Designing a minibinder against a gene transfer agent family protein

A site that mixes oily side chains with charged ones poses a double problem: a binder has to cover the nonpolar surface while giving nearby polar groups something in return for the water they lose. The target here, a gene transfer agent family protein from Alphaproteobacteria, offered such a site, spread over helices, loops and a short strand.

The target sequence, possibly one domain of the protein, was: MTHRVSKIWAGGEHDFALGLAELRALQKNCDAGPEVIMTRLRVGSWMVDDVIEVLRLGLIGAEMEPKEAGPLVTRTFEQYGAYALKLVAYEVITAALIVEADDPVGEPDGVEPMANRENGNSPESTVPGP

The starting binder, 63 residues long, was: RRAYFRALLEKYERKIANGEIVSKIDALMFVGEELQEAEENGDPDAIDATFDFYFWLQRKLAA

Co-folded model of the target and the binder:
Amino acid sequence: MTHRVSKIWAGGEHDFALGLAELRALQKNCDAGPEVIMTRLRVGSWMVDDVIEVLRLGLIGAEMEPKEAGPLVTRTFEQYGAYALKLVAYEVITAALIVEADDPVGEPDGVEPMANRENGNSPESTVPGP
Amino acid sequence: RRAYFRALLEKYERKIANGEIVSKIDALMFVGEELQEAEENGDPDAIDATFDFYFWLQRKLAA
Repeated sequence: MTHRVSKIWAGGEHDFALGLAELRALQKNCDAGPEVIMTRLRVGSWMVDDVIEVLRLGLIGAEMEPKEAGPLVTRTFEQYGAYALKLVAYEVITAALIVEADDPVGEPDGVEPMANRENGNSPESTVPGP
Repeated sequence: RRAYFRALLEKYERKIANGEIVSKIDALMFVGEELQEAEENGDPDAIDATFDFYFWLQRKLAA
């Protein structure tokens, strides 16, 4: 059921997975259901713990040692701030709650922006700058 | 909302050209700063566009 996702975020590149045990801990620690937490992150009514606990428990669920996960998230939060982390936190919790029905079988729902999807458009980057 | 996305893309590309965004982390920090501003302004269209931009950017960074 739970998929491990690999994400590049301010704390580096790590795997995250929120299994049932992690979702229950998240619910208990944030005193809100995971769907409520996801919604708070999306609409801007989030709490600091929504961000921290999603990432911490996500790292633990992907088999990072608990002793390492907490300090990594806290240190990263202190260095880069909440907004640098909330976007990846939202991505992690959506991956746990909204599982894609299919693998990349064509375009599941047109996930790429039209502006950068062309047969000859943006071959790799048409911007002059790097 | 589409206009906000284009404005974000233009700003992002300018910062790359100026050397203000060099690493993948710099790019993620840019989106975080834009989200903070959108939320502080209470502008739901800007918030939505910033999330759309983040997901687009993540696909680009993962490639």

Every structure and binding effect described here was computed rather than measured, and is at best a plausible guess.

The binder's second helix lay against target Ile8 to Ala10 and Tyr80 to Leu87, while its third helix reached target Arg42, Tyr90 and Glu91. Each variant was made from the best design so far, the incumbent, and compared with it. All substitutions were in the binder.

The first variant was Met29Leu + Gly32Tyr + Lys60Gln. In the second helix, Met29 had rested on target Tyr80 and Ala84, and Gly32 had grazed target Tyr83 and Leu87; Lys60, in the third, had no lasting contact. The combination was predicted to be harmful. Leu29 kept only Tyr80, while Tyr32 lay against Tyr83, Ala84 and Leu87 and hydrogen-bonded to the Ala84 backbone. Added contacts were no guarantee of improvement, perhaps because a large ring crowded a place where glycine allowed a close approach.

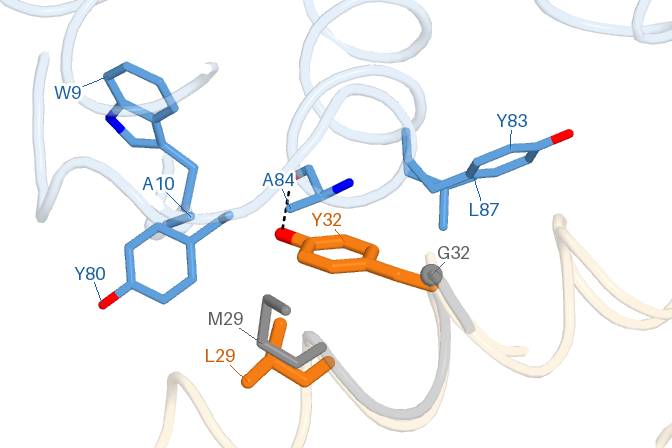
Gly32Tyr and Met29Leu, with old side chains in gray, new ones in orange, and target residues including Tyr80, Tyr83, Ala84 and Leu87 in blue. Here and below, any dashes link polar atoms that lie close in one sampled model; only those that persist from model to model count as bonds in the text.

Gly32Glu + Arg59Lys + Lys60Trp changed the same glycine and two third-helix residues that lacked stable target partners. The predicted effect was negative. The binder could no longer be placed reliably, so there were no new contacts to read. A carboxylate beside target Tyr83 and Leu87 may have been costly to strip of water, though the other substitutions could have contributed.

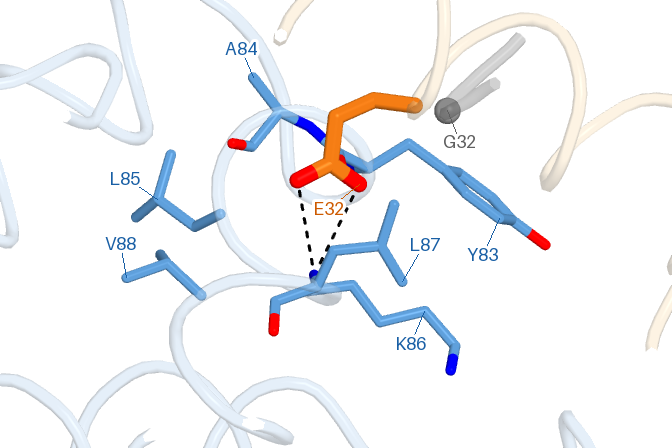
Gly32Glu beside target residues Tyr83 through Val88.

Next came Lys24Glu + Leu28Ile + Glu39Ile. Binder Lys24, in a loop, had touched target Ile8. In the second helix, Leu28 had covered target Ile8 and Trp9, and Glu39 had made hydrogen bonds to target Trp46 and Tyr83 and a salt bridge to Lys86. This set was predicted to be harmful, and its bound arrangement was uncertain. Isoleucine cannot make glutamate's polar bonds, which offered one possible explanation.

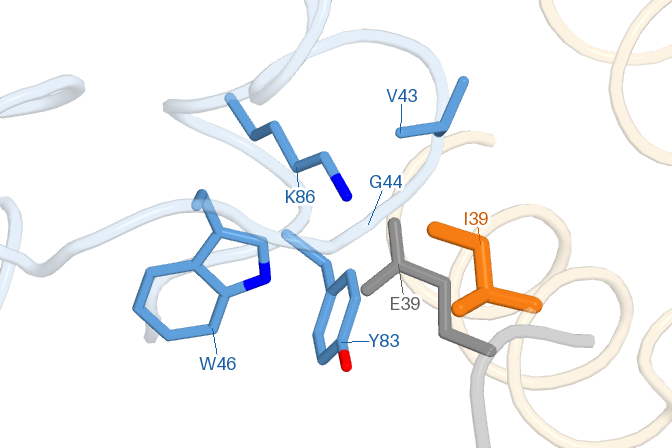
Glu39Ile with target Trp46, Tyr83 and Lys86.

In Lys24Gly + Asp48Glu + Tyr54Trp, the lysine on target Ile8 changed along with two third-helix residues. Asp48 had paired with target Arg42, and Tyr54 had lain against target Leu87 and Glu91, hydrogen-bonding to the latter. The variant was predicted to be harmless but no better, and the incumbent stayed. Glu48 and Trp54 preserved their predecessors' interactions, plausibly because one kept the charge and the other a ring with a hydrogen-bond donor. Gly24 lost Ile8, and the binder shifted: its Leu28 traded target Ile8 for Ala84 and Leu87, Met29 left Ala84, and Asp52 paired with Arg42.

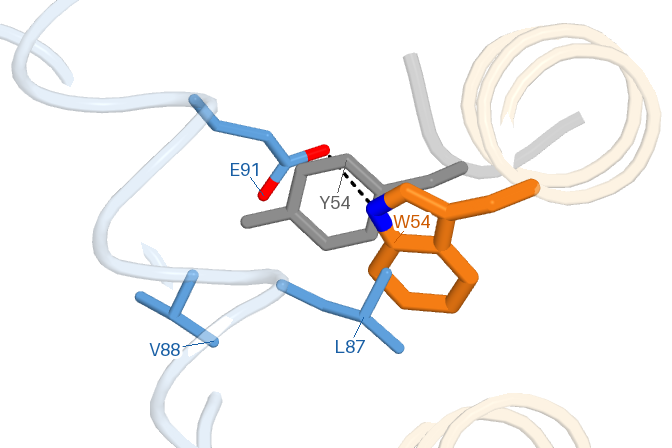
Tyr54Trp with target Leu87, Val88 and Glu91.

Ile16Gly removed a first-helix side chain that had no settled contact with the target. Its predicted effect was neutral, and it was not kept. Glycine made no contact either, and although it often weakens helices, this position apparently tolerated it.

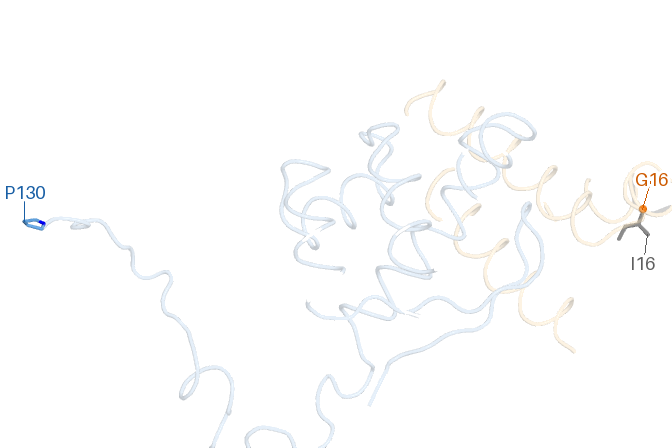
Ile16Gly, with target Pro130 drawn.

Ile25Val trimmed a second-helix residue that had nestled against target Ala10 and Tyr80. This was predicted to be harmless, without displacing the incumbent. Valine only brushed Tyr80, suggesting that a smaller branched, nonpolar side chain could suffice here.

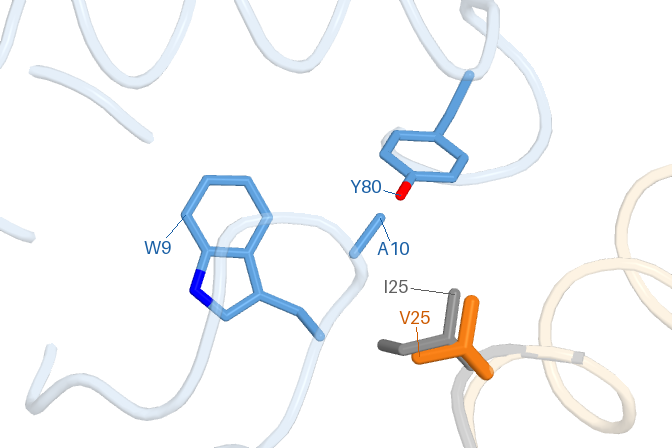
Ile25Val among target Trp9, Ala10 and Tyr80.

Gln36Leu + Phe51Leu + Leu61Met involved both contacting helices. Gln36 had leaned on target Tyr83, Phe51 had sat among target Arg42, Leu87 and Tyr90, and Leu61 had just reached target Ile8. The predicted effect was negative, with no dependable placement of the binder. Leucine may have been a poor replacement for the broad phenyl ring, but its share could not be separated.

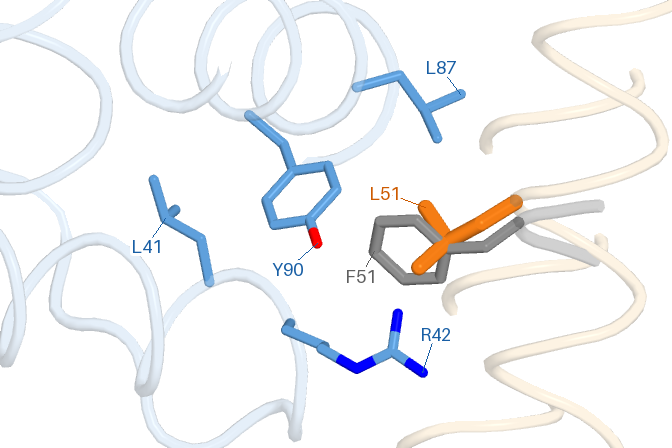
Phe51Leu with target Leu41, Arg42, Leu87 and Tyr90.

Gln36Leu + Phe51Met + Tyr54Met again replaced the glutamine on target Tyr83, now with both binder rings that had flanked target Leu87. It was predicted to be severely harmful. No trustworthy complex emerged. Flexible methionines lack the flat faces of aromatic rings, and Met54 could not donate a hydrogen bond to target Glu91, so several losses may have accumulated.

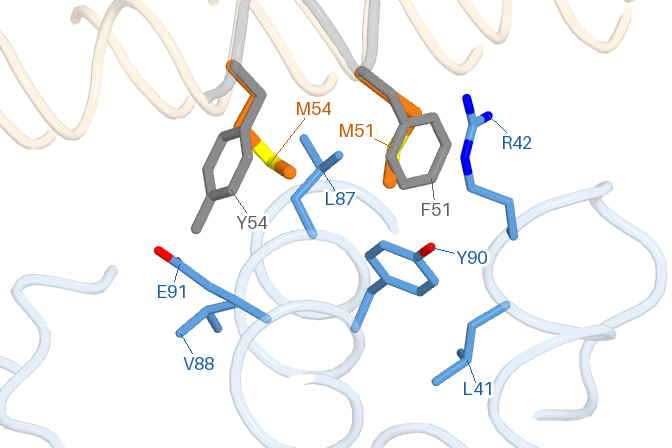
Phe51Met and Tyr54Met laid onto the earlier design's pose, near target Arg42, Leu87, Tyr90 and Glu91.

Phe51Arg changed only the ring lying among target Arg42, Leu87 and Tyr90. On its own, it had a negative predicted effect. Arg51 still touched Arg42 and Tyr90 but lost Leu87. The likely costs were less nonpolar packing and a positive charge brought near the target's own arginine.

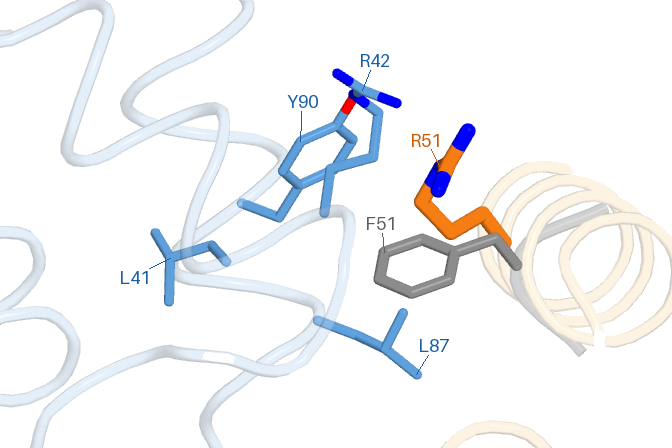
Phe51Arg with target Leu41, Arg42, Leu87 and Tyr90.

Met29Asp + Gly32Gln + Gln58Arg altered the methionine on target Tyr80 and Ala84, the glycine near Tyr83, and a third-helix glutamine that had hydrogen-bonded to the backbone of target Ile8. Together they were predicted to be harmful. The binder moved, Asp29 lost contact, and Gln32 met Tyr83 and Ala84. Arg58 formed a salt bridge with target Glu91 but approached the like charge of target Lys7. Lost packing, crowding and repulsion were all possible causes.

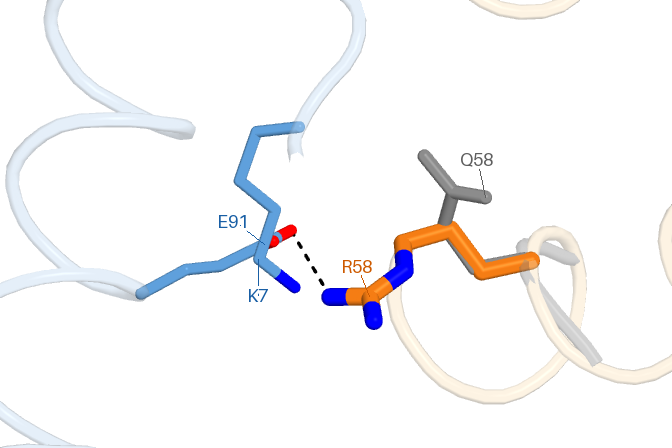
Gln58Arg with target Lys7 and Glu91, the old binder laid onto the new pose.

Ala27Pro + Met29Leu + Gln58Glu revisited that methionine and glutamine and added a second-helix alanine with no regular target partner. The variant was predicted to be helpful and became the incumbent, carrying all three substitutions forward. Glu58 formed a salt bridge with target Lys7, despite lying near target Glu91. Pro27 made no contact, and Leu29 kept only Tyr80. Meanwhile binder Leu28 left target Ile8 and settled against Ala84, Leu87 and Val88. The new charge pair or this nonpolar packing could have explained the gain, but no single substitution could be credited.

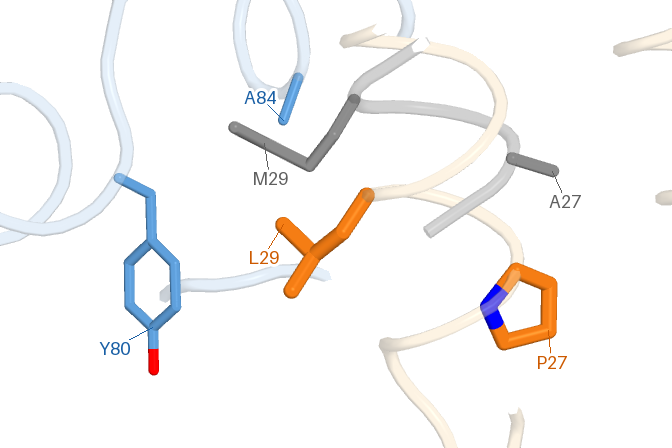
Met29Leu and Ala27Pro with target Tyr80 and Ala84.

On that background, Arg2Tyr + Gln36Ile + Phe51Met replaced a first-helix arginine outside the interface, the glutamine on target Tyr83, and the ring on target Arg42, Leu87 and Tyr90. Their predicted effect was negative. Ile36 and Met51 kept the same partners and Tyr2 found none, so the contacts did not explain the result. Still, every variant lacking Phe51 had fared worse, hinting that its shape mattered.

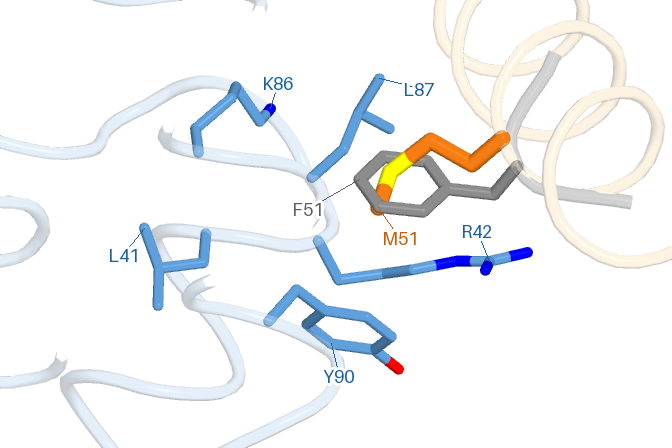
Phe51Met with target residues including Arg42, Leu87 and Tyr90.

Glu39Ile then appeared alone. In the incumbent, this glutamate had touched target Gly44 and Tyr83, hydrogen-bonded to Trp46 and Tyr83, and paired with Lys86. Replacing it was predicted to be very harmful. Isoleucine stayed against Gly44 and Tyr83 but made none of the polar bonds. Filling the space was apparently not enough where the target's donors and positive charge suited a carboxylate.

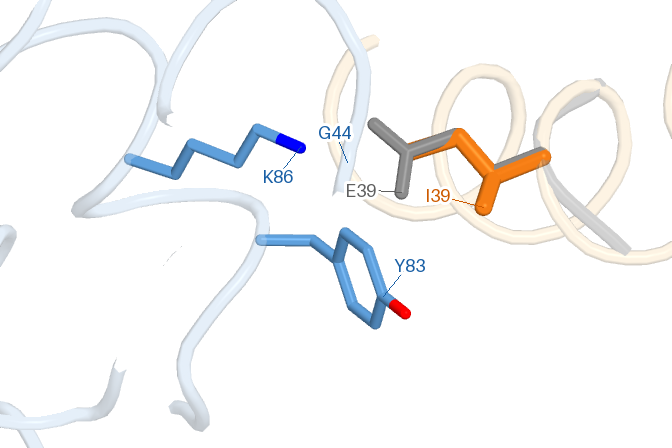
Glu39Ile with target Gly44, Tyr83 and Lys86, the old binder laid onto the new pose.

Arg1Ser changed the binder's first residue, in a loop with no persistent hold on the target. The predicted effect was strongly positive, and this variant became the incumbent. Serine had no lasting contact either, leaving the gain unexplained by the interface. Serine can cap the start of a helix, where positive charge is unfavorable, but that explanation remained a conjecture.

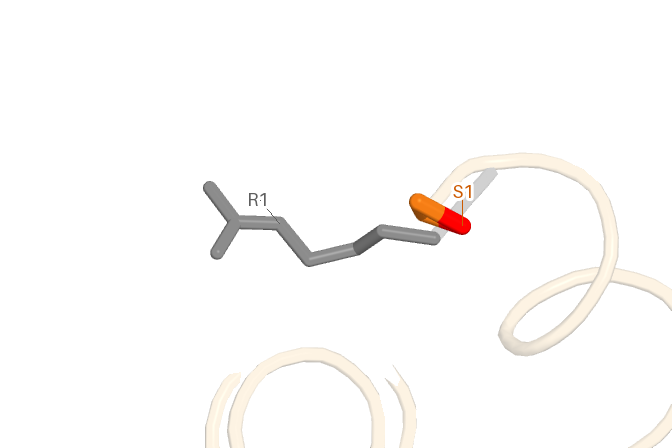
Arg1Ser, the old binder laid onto the new pose, with no target residue near enough to draw.

Ile25Phe + Tyr54Asn + Arg59Lys followed. Ile25 had fitted against target Trp9, Ala10 and Tyr80. Tyr54 had rested on target Leu87 and Glu91, with hydrogen bonds to Lys7 and Glu91, and Arg59 had no partner. This combination was predicted to be highly harmful. Phe25 met target Ile8, Trp9 and Gly12 instead, while Asn54 kept only Leu87 and the hydrogen bond to Glu91. Elsewhere, binder Leu35 lost target Lys86, Glu39 its bond to Tyr83, and Phe55 its contact with Tyr90. Ill-matched sizes may have unsettled the interface, and new salt bridges from binder Lys24 and Asp52 apparently did not compensate.

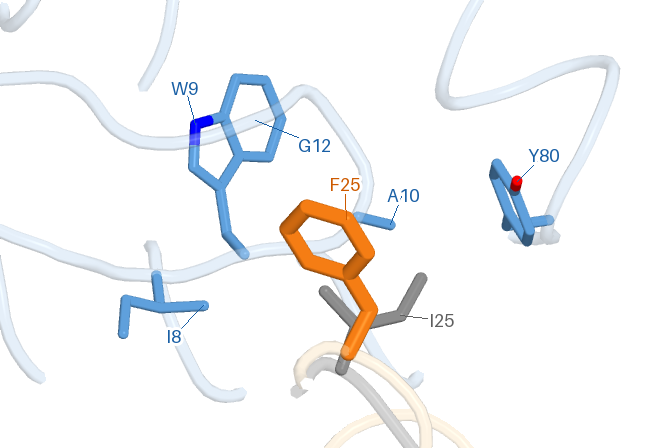
Ile25Phe with target Ile8, Trp9, Ala10, Gly12 and Tyr80.

Ile25Glu put an acid in place of the isoleucine on target Trp9, Ala10 and Tyr80. A large negative effect was predicted. Glu25 held none of those contacts, probably because a charged group preferred water to this largely nonpolar patch, which had earlier accepted valine.

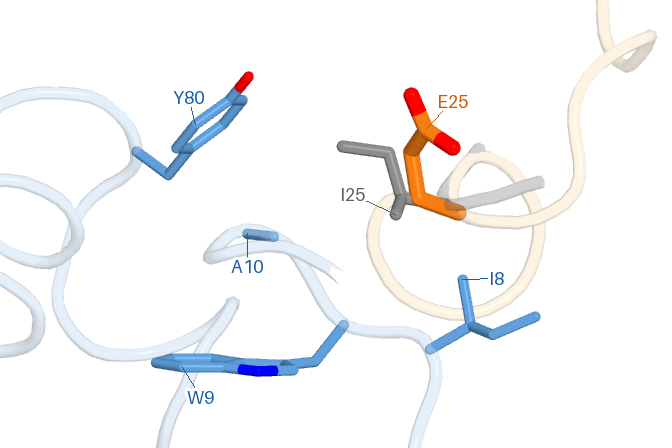
Ile25Glu with target Ile8, Trp9, Ala10 and Tyr80.

Arg59Lys, by itself, exchanged positive residues at a third-helix position that had not engaged the target. It was predicted to be harmless and was not adopted. Lysine also stayed unengaged, which suggested that the two earlier variants containing it had suffered from their other substitutions.

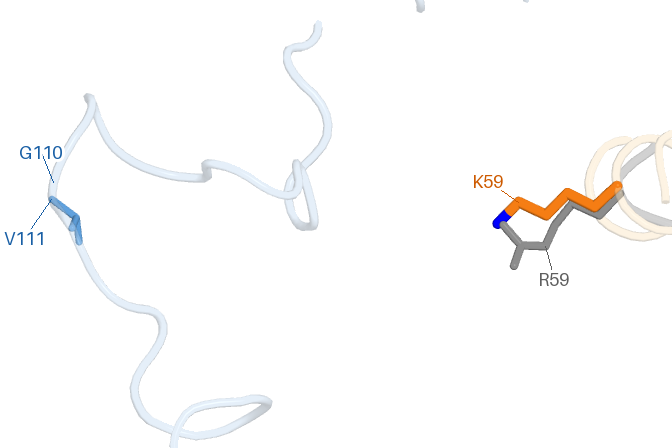
Arg59Lys, with target Gly110 and Val111 drawn.

Ile16Thr + Val31Phe + Glu39Asp changed the noncontacting first-helix isoleucine, a second-helix valine on target Leu87, and the glutamate bonded to target Trp46, Tyr83 and Lys86. The predicted effect was strongly negative. Thr16 made no contact, and Phe31 only skimmed Leu87. Asp39 kept Tyr83 and Lys86 but lost Trp46 and Gly44. Binder Tyr54 also let go of target Glu91, although Asp52 paired with target Arg42. The shorter acid may have lacked reach, or the bulky ring may have disturbed the packing.

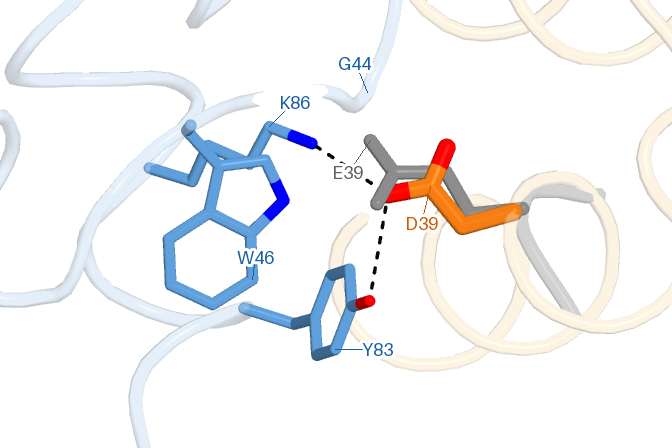
Glu39Asp with target Gly44, Trp46, Tyr83 and Lys86, the old binder laid onto the new pose.

The best design overall was Arg1Ser + Ala27Pro + Met29Leu + Gln58Glu. It was predicted to be far better than the start, with a confidently modelled interface.

Its sequence was: SRAYFRALLEKYERKIANGEIVSKIDPLLFVGEELQEAEENGDPDAIDATFDFYFWLERKLAA

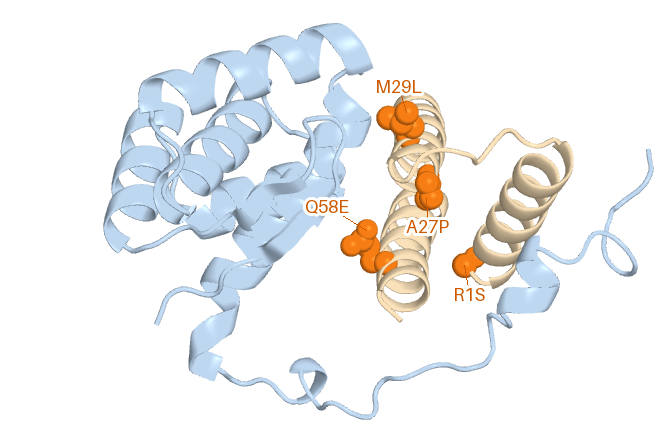
The whole final complex, with the target in pale blue, the binder in pale orange, and side chains that differ from the start as orange spheres.

The predictions favored a nonpolar center bordered by well-placed polar groups. On the binder's second helix, that meant a compact branched side chain at position 25, facing target Trp9, Ala10 and Tyr80, with aliphatic residues at 28, 29, 31 and 35 along the target helix. Position 39 did best as glutamate, reaching target Trp46, Tyr83 and Lys86 together. On the third helix, the favored pattern was an acid at 48 for target Arg42, phenylalanine at 51, and a hydrogen-bonding aromatic at 54 for target Leu87 and Glu91. Binder Phe55, never varied, covered target Tyr90. Glutamate at 58, facing target Lys7, was favored as part of a group, and serine at 1 on its own, for reasons the contacts did not reveal.

The predictions argued most directly against an acid at 25, a nonpolar replacement at 39 and arginine at 51. Less certainly, since these came only in combinations, they also disfavored large side chains at 32, bulky rings at 25 or 31, a shorter acid at 39, and aliphatic or small replacements for the rings at 51 and 54.